Designing a minibinder against a mandelate racemase family protein

The binder covers a stretch of helices and loops where a hydrophobic patch is bordered by charged side chains and exposed backbone. This surface belongs to the target, a bacterial mandelate racemase/muconate lactonizing enzyme C-terminal domain-containing protein.

Target sequence: MKITNVRLIAFNRPPPGAASDFAIKNTGDTLIDLLTKYVAVRIETDEGVSGETLSLGGGVGMAYYIESTVKPYLIGKNPLHREAIWQGMWHYNRFWLSPVTMIGVIDTALWDLYGKLTNQPVAQILGLYRDKLPTYASSMTKPTRGEFVEEALRYKERGFHGYKVHAIGDPEADIDICTRIRAAVGDAYALMIDVVSGYDQAQAMRVGRALEELGFLWYEEPLREYDVHGYKMLCDKLDIPIAGVEVNEGSMYTTPEYIVTRAVDIVRSCVGFKAGIGQVKKTAGMAEAFGMNCELHTNGNPVLDAANLAVAASIKNTSFFEQLVPERLFNFGVEKFIEIDADGYAHVPAGPGLGMKIDWDYVGRYAVAEM

The binder has 76 residues in three helices, with helix 2 supplying most of the interface.

Starting binder: MSEKEERRRRFDAARRELEAAAKELWNKSETEEEKEYVNFGFWIFINYINDLFRSGFDIDELVELINEATEYIRSL

Computed backbone of the complex, before any changes:
């Protein structure tokens, strides 16, 4: 079996809302690009089997990287040699200078291809530990503090097992939001906060002390991802678990520093930022060997999140599936979405590969480039 | 007040005014879809300005950018 083609369609889904319009016009390409600009990828073979995925952002720029650099490397390769292909991409990327997320895109498509070839879910190939996970609702940051409370209650009523606040980045506001949510949902409900590196060390300590009083389950990314000494200080001084290493460059190769020095209590990882399914599985095994959880996070699209769920279902040392809410804003470009049942469990898709079928009519409607 | 403390103070004040403007827009929104769109835009922009602040972006330019966004939102 040989790879004969890599088909690429860069597409831009329309961003919602007037404040987003201002952001697009005046801010350049940041979180809006991650959530609106994509590449649909199909790896084709000489045996009529193909693997498909969506990228983690990148849009036209990522499509050009794959077309000009990675595609010539892939053509003629045996797609069953996933680790050899991955290791080759990792080795050559010293000189390609492409985003690590590009390697993850290719890896997820190769896993999808293998699952389709063998008529098995990727999660089953990885070795199922479970077939569903409890889900927590991961909020958008809101200007209305009361809406955080209403949303947390709504998703608790829908059976979701927890709620994660994305912080404003203002300690007074963030403590107030967390206090109100705790009061509303009760003492036993799982609550988390993700600061997206919004604090300095003094602010991180202040908020961390408040979160301990409120019984939060974990405290995610309070500092910049490269501040290993700041993370070490927080882990040493706070009892609340610190979750981090989500966006650190270097995939699994830069995670050991945080594990060995105890600069994190919970390892975050995902197929998008950490270069694919195989590497996230290895990262989870590393965390397990050190007695630590690896809590996988969303990549903001249904295909990569099916890949994240497949890995999460195959490991012992994880607790949740992360669902960005409201779901309708993050569910797009596929024919069927990940099922979250009335008891708040996300179900591993039953179909072959990742269990996702890209809606190529949707992709074509928003296409800005084909390769 | 140190330059670092003054920079923080100016950023926080501008960000709070942006928050107030976005809340005003959210409150006058009539449908759940409109409210979700306000939230999406706020989430995008708040992360962007927080990153500019942490990256040492010039405070005069950053405050001007935030005030322009605040004015735009209030014009809606």
């Amino acid at each position: 079996m040989k790879i004969t083609n890599v088909r690429l369609i860069a597409f831009n889904r329309p961003p919602p809302g007037a404040a987003s319009d201002f952001a697009i016009k005046n801010t350049g390409d940041t979180l809006i690009d991650l959530l609106t600009k994509y590449v649909a990828v199909r790896i084709e073979t000489d045996e009529g089997v193909s693997g498909e995925t969506l990228s983690l952002g990148g849009g036209v720029g990522m499509a050009y990287y794959i077309e000009s650099t990675v595609k010539p490397y892939l053509i003629g390769k045996n797609p069953l040699h996933r680790e050899a292909i991955w290791q080759g991409m990792w080795h050559y990327n010293r000189f390609w200078l492409s985003p690590v997320t590009m390697i993850g895109v290719i890896d997820t498509a190769l896993w999808d291809l293998y699952g389709k070839l063998t008529n098995q879910p990727v999660a089953q190939i990885l070795g199922l530990y479970r077939d569903k996970l409890p889900t927590y609702a991961s909020s958008m940051t809101k200007p209305t503090r009361g809406e955080f409370v209403e949303e947390a209650l709504r998703y608790k009523e829908r059976g979701f097992h927890g709620y994660k606040v994305h912080a404003i980045g203002d300690p007074e506001a963030d403590i107030d939001i967390c206090t109100r949510i705790r009061a509303a949902v009760g003492d036993a409900y799982a609550l988390m906060i993700d600061v997206v590196s919004g604090y300095d060390q003094a602010q991180a300590m202040r908020v961390g002390r408040a979160l301990e009083e409120l019984g939060f389950l974990w405290y995610e990314e309070p500092l910049r991802e490269y501040d290993v000494h700041g993370y070490k200080m927080l882990c040493d001084k706070l009892d609340i678990p610190i979750a981090g290493v989500e966006v650190n460059e270097g995939s699994m190769y830069t995670t050991p520093e945080y594990i060995v020095t105890r600069a994190v209590d919970i390892v975050r990882s995902c197929v998008g930022f950490k270069a694919g399914i195989g590497q996230v599985k290895k990262t989870a095994g590393m965390a397990e060997a050190f007695g630590m959880n690896c809590e996988l996070h969303t990549n903001g699209n249904p295909v990569l999140d099916a890949a994240n769920l497949a890995v999460a279902a195959s490991i012992k040392n994880t607790s949740f599936f992360e669902q960005l809410v409201p779901e309708r804003l993050f569910n797009f470009g596929v024919e069927k979405f990940i099922e979250i049942d009335a008891d708040g469990y996300a179900h591993v898709p039953a179909g072959p590969g990742l269990g996702m079928k890209i809606d190529w009519d949707y992709v074509g409607r928003y296409a800005v480039a084909e390769m | 007040m140190s330059e670092k403390e003054e920079r923080r103070r100016r950023f926080d004040a501008a960000r709070r005014e942006l928050e107030a403007a976005a809340k005003e827009l959210w409150n006058k929104s009539e449908t759940e879809e409109e409210k979700e769109y306000v939230n999406f835009g706020f989430w995008i922009f708040i992360n962007y300005i927080n990153d500019l602040f942490r990256s040492g972006f010039d405070i005069d330019e950053l405050v001007e950018l935030i005030n322009e966004a605040t004015e735009y939102i209030r014009s809606l």

All structures and binding outcomes here are computed predictions, with no laboratory measurements behind them. Each candidate makes one or more swaps in the baseline, the best design so far, and is compared with it.

1. What does R15N/G41Y do? Binder R15, in helix 1, hydrogen-bonds to the target's G169 backbone and rests against D170, while G41, in helix 2, grazes target A19 and S20. Prediction: This candidate is expected to be a much weaker binder. It cannot be placed reliably on the target, so its contacts are unknown. Tyrosine may not fit where glycine sits, but losing the arginine could also matter.

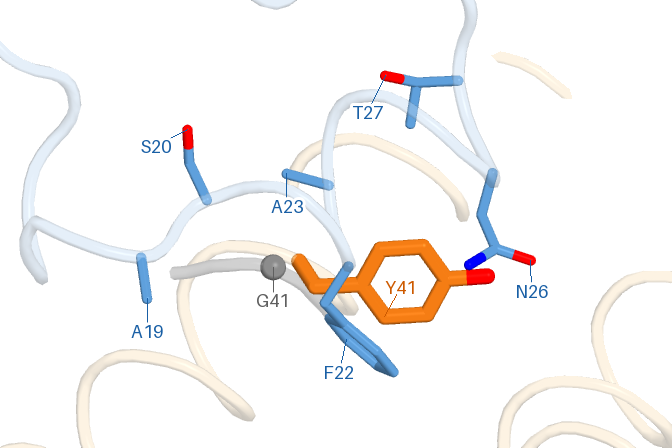
G41Y near target A19, S20 and F22, with the old side chain gray, the new one orange and target residues blue. Dashes in these pictures mark polar contacts in a single prediction; some don't hold up in repeat predictions, and the text doesn't count them.

2. How does A22V/Y37L fare? Binder A22, in helix 1, meets target P143, and Y37, in helix 2, lies against target P16 and G17. Prediction: A much weaker binder is expected. V22 still meets P143, while L37 keeps only P16, and binder R15 trades its backbone hydrogen bond for a salt bridge to target D170. These modest changes do not readily explain so large a drop.

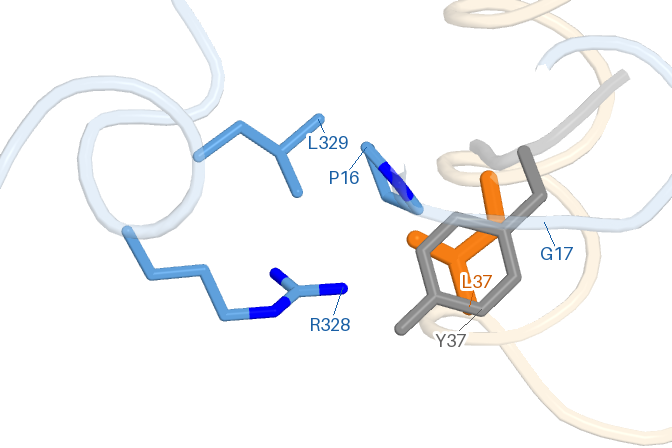
Y37L beside target P16, G17, R328 and L329.

3. What about Y37E alone? It puts an acid in place of the binder ring that covers target P16 and G17. Prediction: Binding is expected to be about the same, and the baseline stays. E37 keeps both contacts and adds a salt bridge to target R328, but binder R15 and R54 lose hydrogen bonds to the target backbone. Gains and losses may cancel, and the ring appears dispensable.

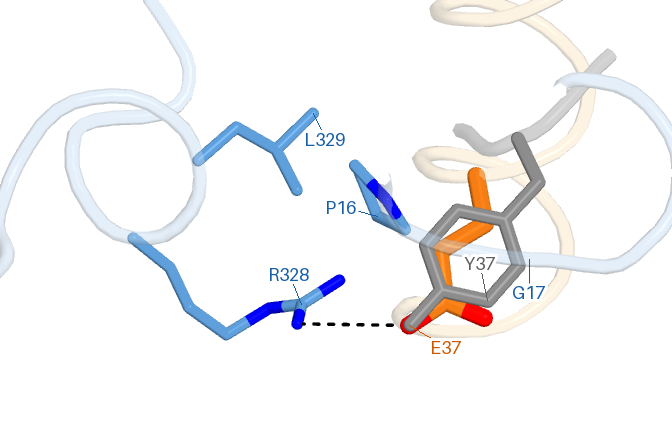
Y37E with target P16, G17, R328 and L329.

4. What follows from W43Q? Binder W43, midway along helix 2, nestles among target L31, L35, M140, T141 and F330. Prediction: The swap is expected to give a far weaker binder. Q43 hydrogen-bonds to T141 and still touches M140, but no longer reaches the leucines or F330. The new polar bonds probably cannot repay the loss of a large buried ring.

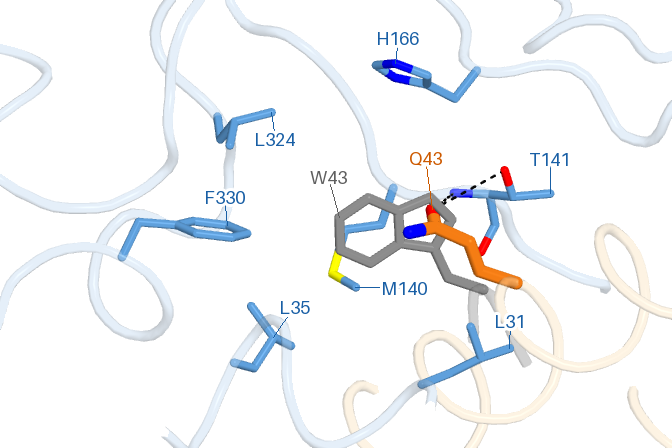
W43Q among target L31, L35, M140, T141 and F330.

5. How does E36F/D51T compare? Both binder acids sit in helix 2: E36 touches target P326 and forms a salt bridge with R328, and D51 pairs with target R224. Prediction: Against the baseline, this is expected to be a much weaker binder. The binder shifts, with F36 settling against target L35, M140, L329 and F330, while T51 finds no lasting partner. The lost salt bridges may have held the helix in position, though their effects cannot be separated.

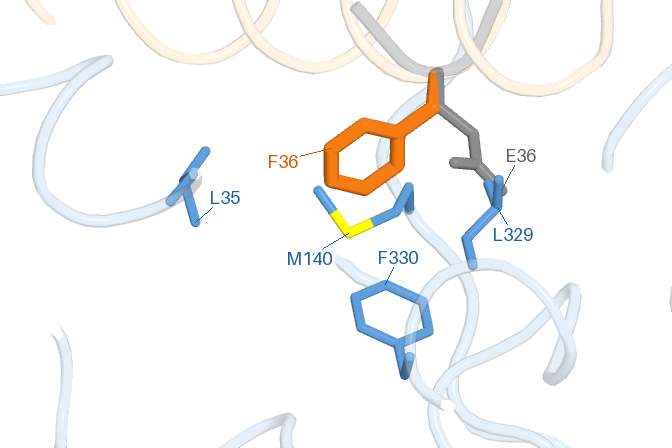
E36F near target L35, M140, L329 and F330, with the old binder laid onto the new pose.

6. What happens with W43F/R54Y? Binder W43 fills the hydrophobic patch. R54, late in helix 2, hydrogen-bonds to target S197 and touches G198, close to the like charge of target R224. Prediction: The pair is expected to make a weaker binder. F43 contacts target M140, T141 and H166 but loses L31, L35 and F330. Y54 hydrogen-bonds to target Q203 and the backbone of G198 and D200. The smaller ring at 43 plausibly costs more than those bonds return, although neither swap is tested alone.

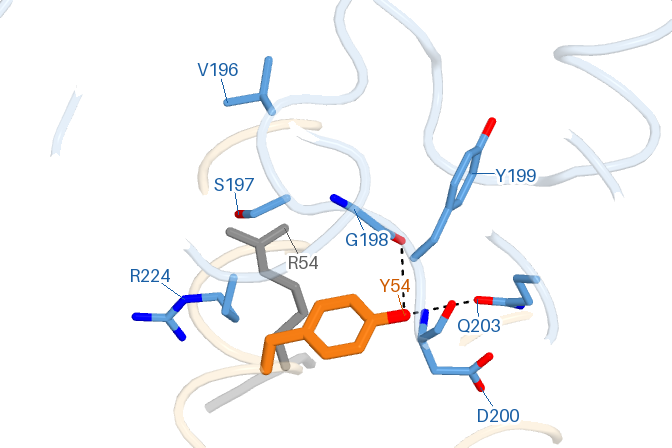
R54Y beside target S197, G198, Y199, D200 and Q203.

7. Where does Y37E/Y72Q lead? Binder Y37 covers target P16 and G17, and Y72, in helix 3, leans on target F22. Prediction: This candidate is expected to be a stronger binder, and it becomes the baseline. E37 keeps the tyrosine's contacts, Q72 hydrogen-bonds to target N26, and binder N39 gains a bond to the target's T141 backbone. Since Y37E alone makes little difference, the gain likely comes from Q72, by itself or together with E37.

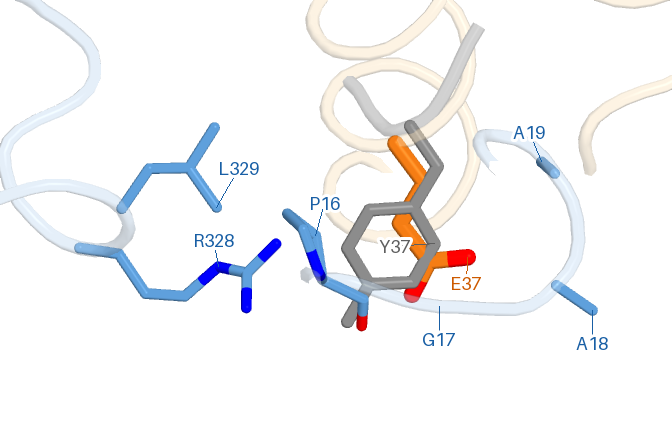
Y37E alongside target P16, G17, A18 and A19.

8. What is the effect of I44A? In the new baseline, binder I44 on helix 2 presses against target A23, L31 and I32. Prediction: A far weaker binder is expected from this single swap. A44 only brushes those residues and target T27. Alanine probably leaves a gap where the branched side chain fills a hydrophobic hollow.

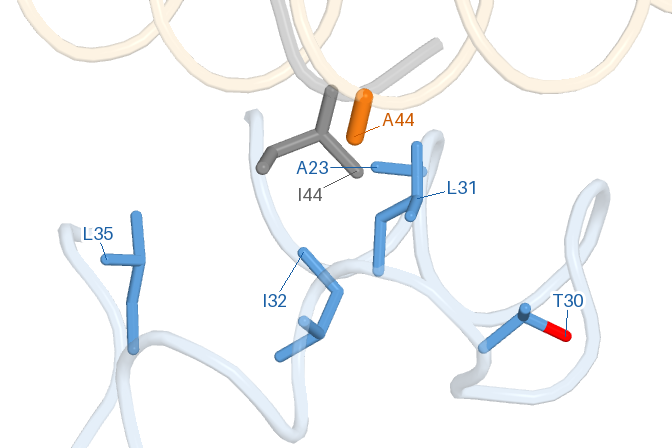
I44A facing target A23, L31, I32 and L35.

9. What comes of E33Q/R54E? Binder E33, early in helix 2, lies against target R328, and R54 hydrogen-bonds to the side chain and backbone of target S197. Prediction: The result is expected to be a much weaker binder. Q33 keeps its contact, but E54 scarcely reaches target S197 and G198 and forms no salt bridge with R224. Lost hydrogen bonds at this loop may be responsible, as may the removal of a negative charge near R328.

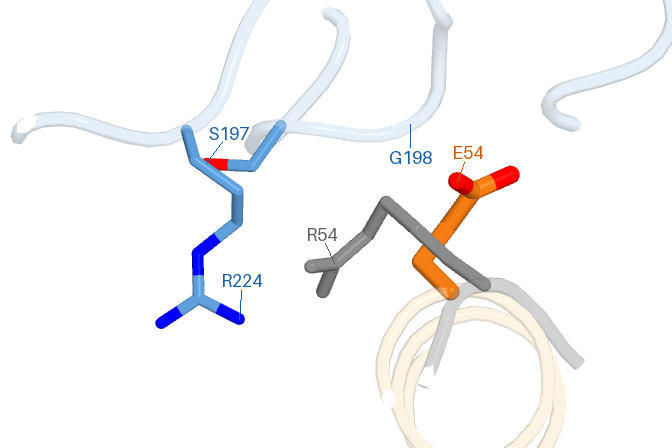
R54E near target S197, G198 and R224.

10. Does E19T change anything? Binder E19, in helix 1, pairs with target R145 in the starting design, but in the baseline it only skims target P143 and I168. Prediction: With threonine, the design is expected to be a stronger binder, and the swap is carried forward. Binder T19 and K23 now rest on P143, W26 regains target T144, and I46 reaches I168, although binder N39 loses some contact. A short, branched side chain may let helix 1 sit more snugly on the proline.

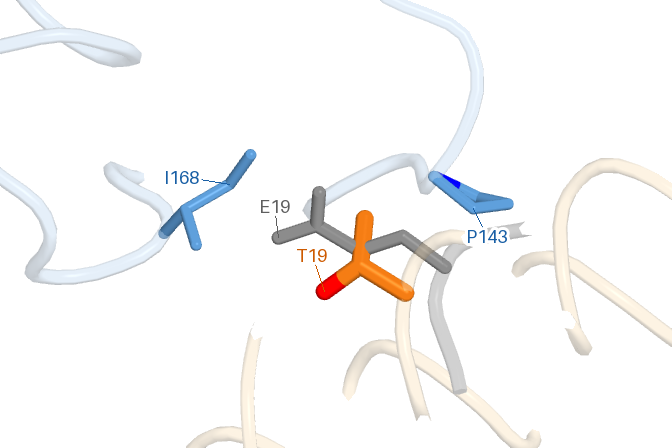
E19T next to target P143 and I168.

11. How does R15F/E36K turn out? Binder R15 engages target G169 and D170, while E36 touches target P326 and pairs with R328. Prediction: It is expected to be a much weaker binder. No dependable arrangement of the complex emerges, so any explanation is tentative. Phenylalanine cannot supply the arginine's hydrogen bond, and lysine would bring a positive charge toward R328.

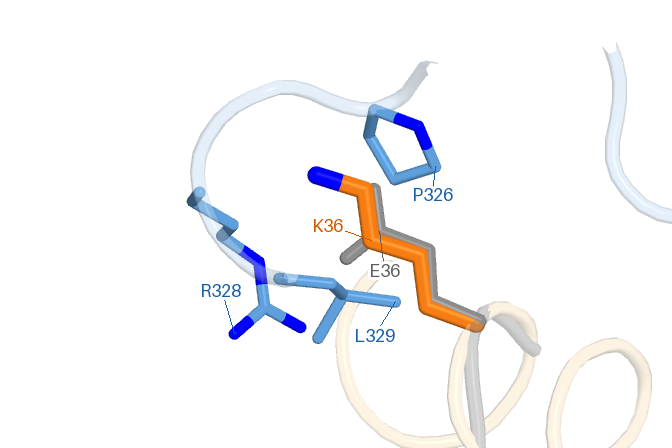
E36K near target P326, R328 and L329, with the variant laid onto the earlier design's pose.

12. What does N39D/I73K bring? Binder N39, in helix 2, touches target K142 and hydrogen-bonds to E147, and I73, in helix 3, contacts target F22. Prediction: Together the swaps are expected to yield a far weaker binder. D39 forms a salt bridge with K142 but sits near the negative E147, and K73 has no steady contact. Repulsion between the acids, lost hydrophobic contact at 73, or both may outweigh the new bridge.

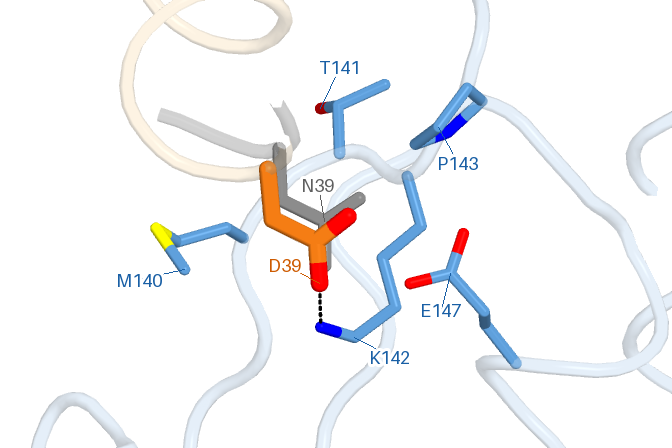
N39D beside target T141, K142, P143 and E147.

13. And E36D/R54Q? Binder E36 meets target P326 and R328, while R54 bonds to the target's S197 backbone and lies against G198 and the positive R224. Prediction: A stronger binder is expected, and both swaps enter the baseline. D36 keeps the salt bridge and now rests on R328 itself, and Q54 hydrogen-bonds to the G198 backbone. Glutamine may relieve repulsion while still holding the loop, but the shorter acid could contribute too.

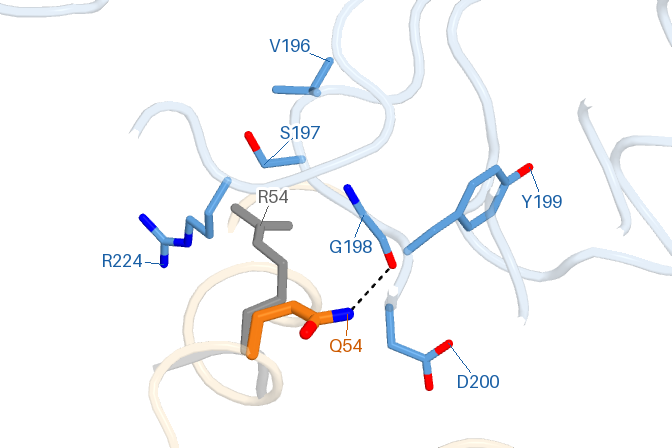
R54Q with target S197, G198, D200 and R224.

The best design overall is candidate 13, which carries E19T/E36D/Y37E/R54Q/Y72Q and is expected to be a much stronger binder than the starting design.

Final binder: MSEKEERRRRFDAARRELTAAAKELWNKSETEEEKDEVNFGFWIFINYINDLFQSGFDIDELVELINEATEQIRSL

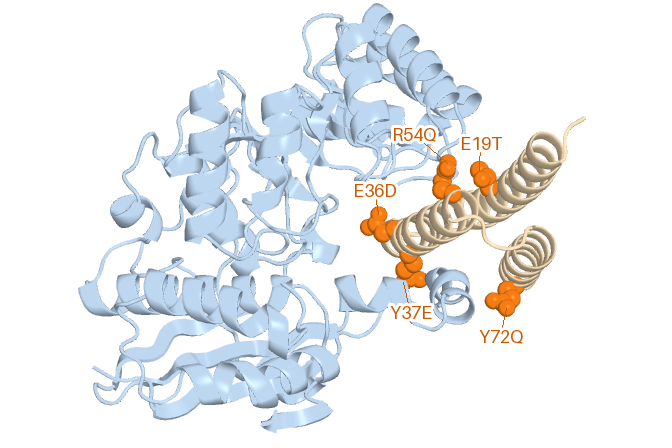
The whole final complex, with the target pale blue, the binder pale orange and side chains that differ from the start as orange spheres.

What does this target want from a binder? The predictions favor large hydrophobic side chains at the center of helix 2, where binder F40, W43 and I44 cover the patch around target I32, L35, M140 and F330. The evidence is clearest for W43 and I44, where single swaps to glutamine and alanine, respectively, sharply weaken predicted binding. On helix 1, compact T19 is favored over glutamate beside target P143.

Around the rim, the favored design has acids at binder 36 and 51 facing target R328 and R224. Binder R15 bonds to the target's G169 backbone, and neutral glutamines at 54 and 72 reach target G198 and N26. Binder position 37 accepts tyrosine or glutamate.

Most rim evidence comes from paired swaps and is less certain. With that caution, the predictions argue against removing the binder's R15 or its acids at 36 and 51, adding bulk at G41, placing an acid at 39 or 54, or putting lysine at 73. Above all, they discourage trading central hydrophobic contact for new polar bonds.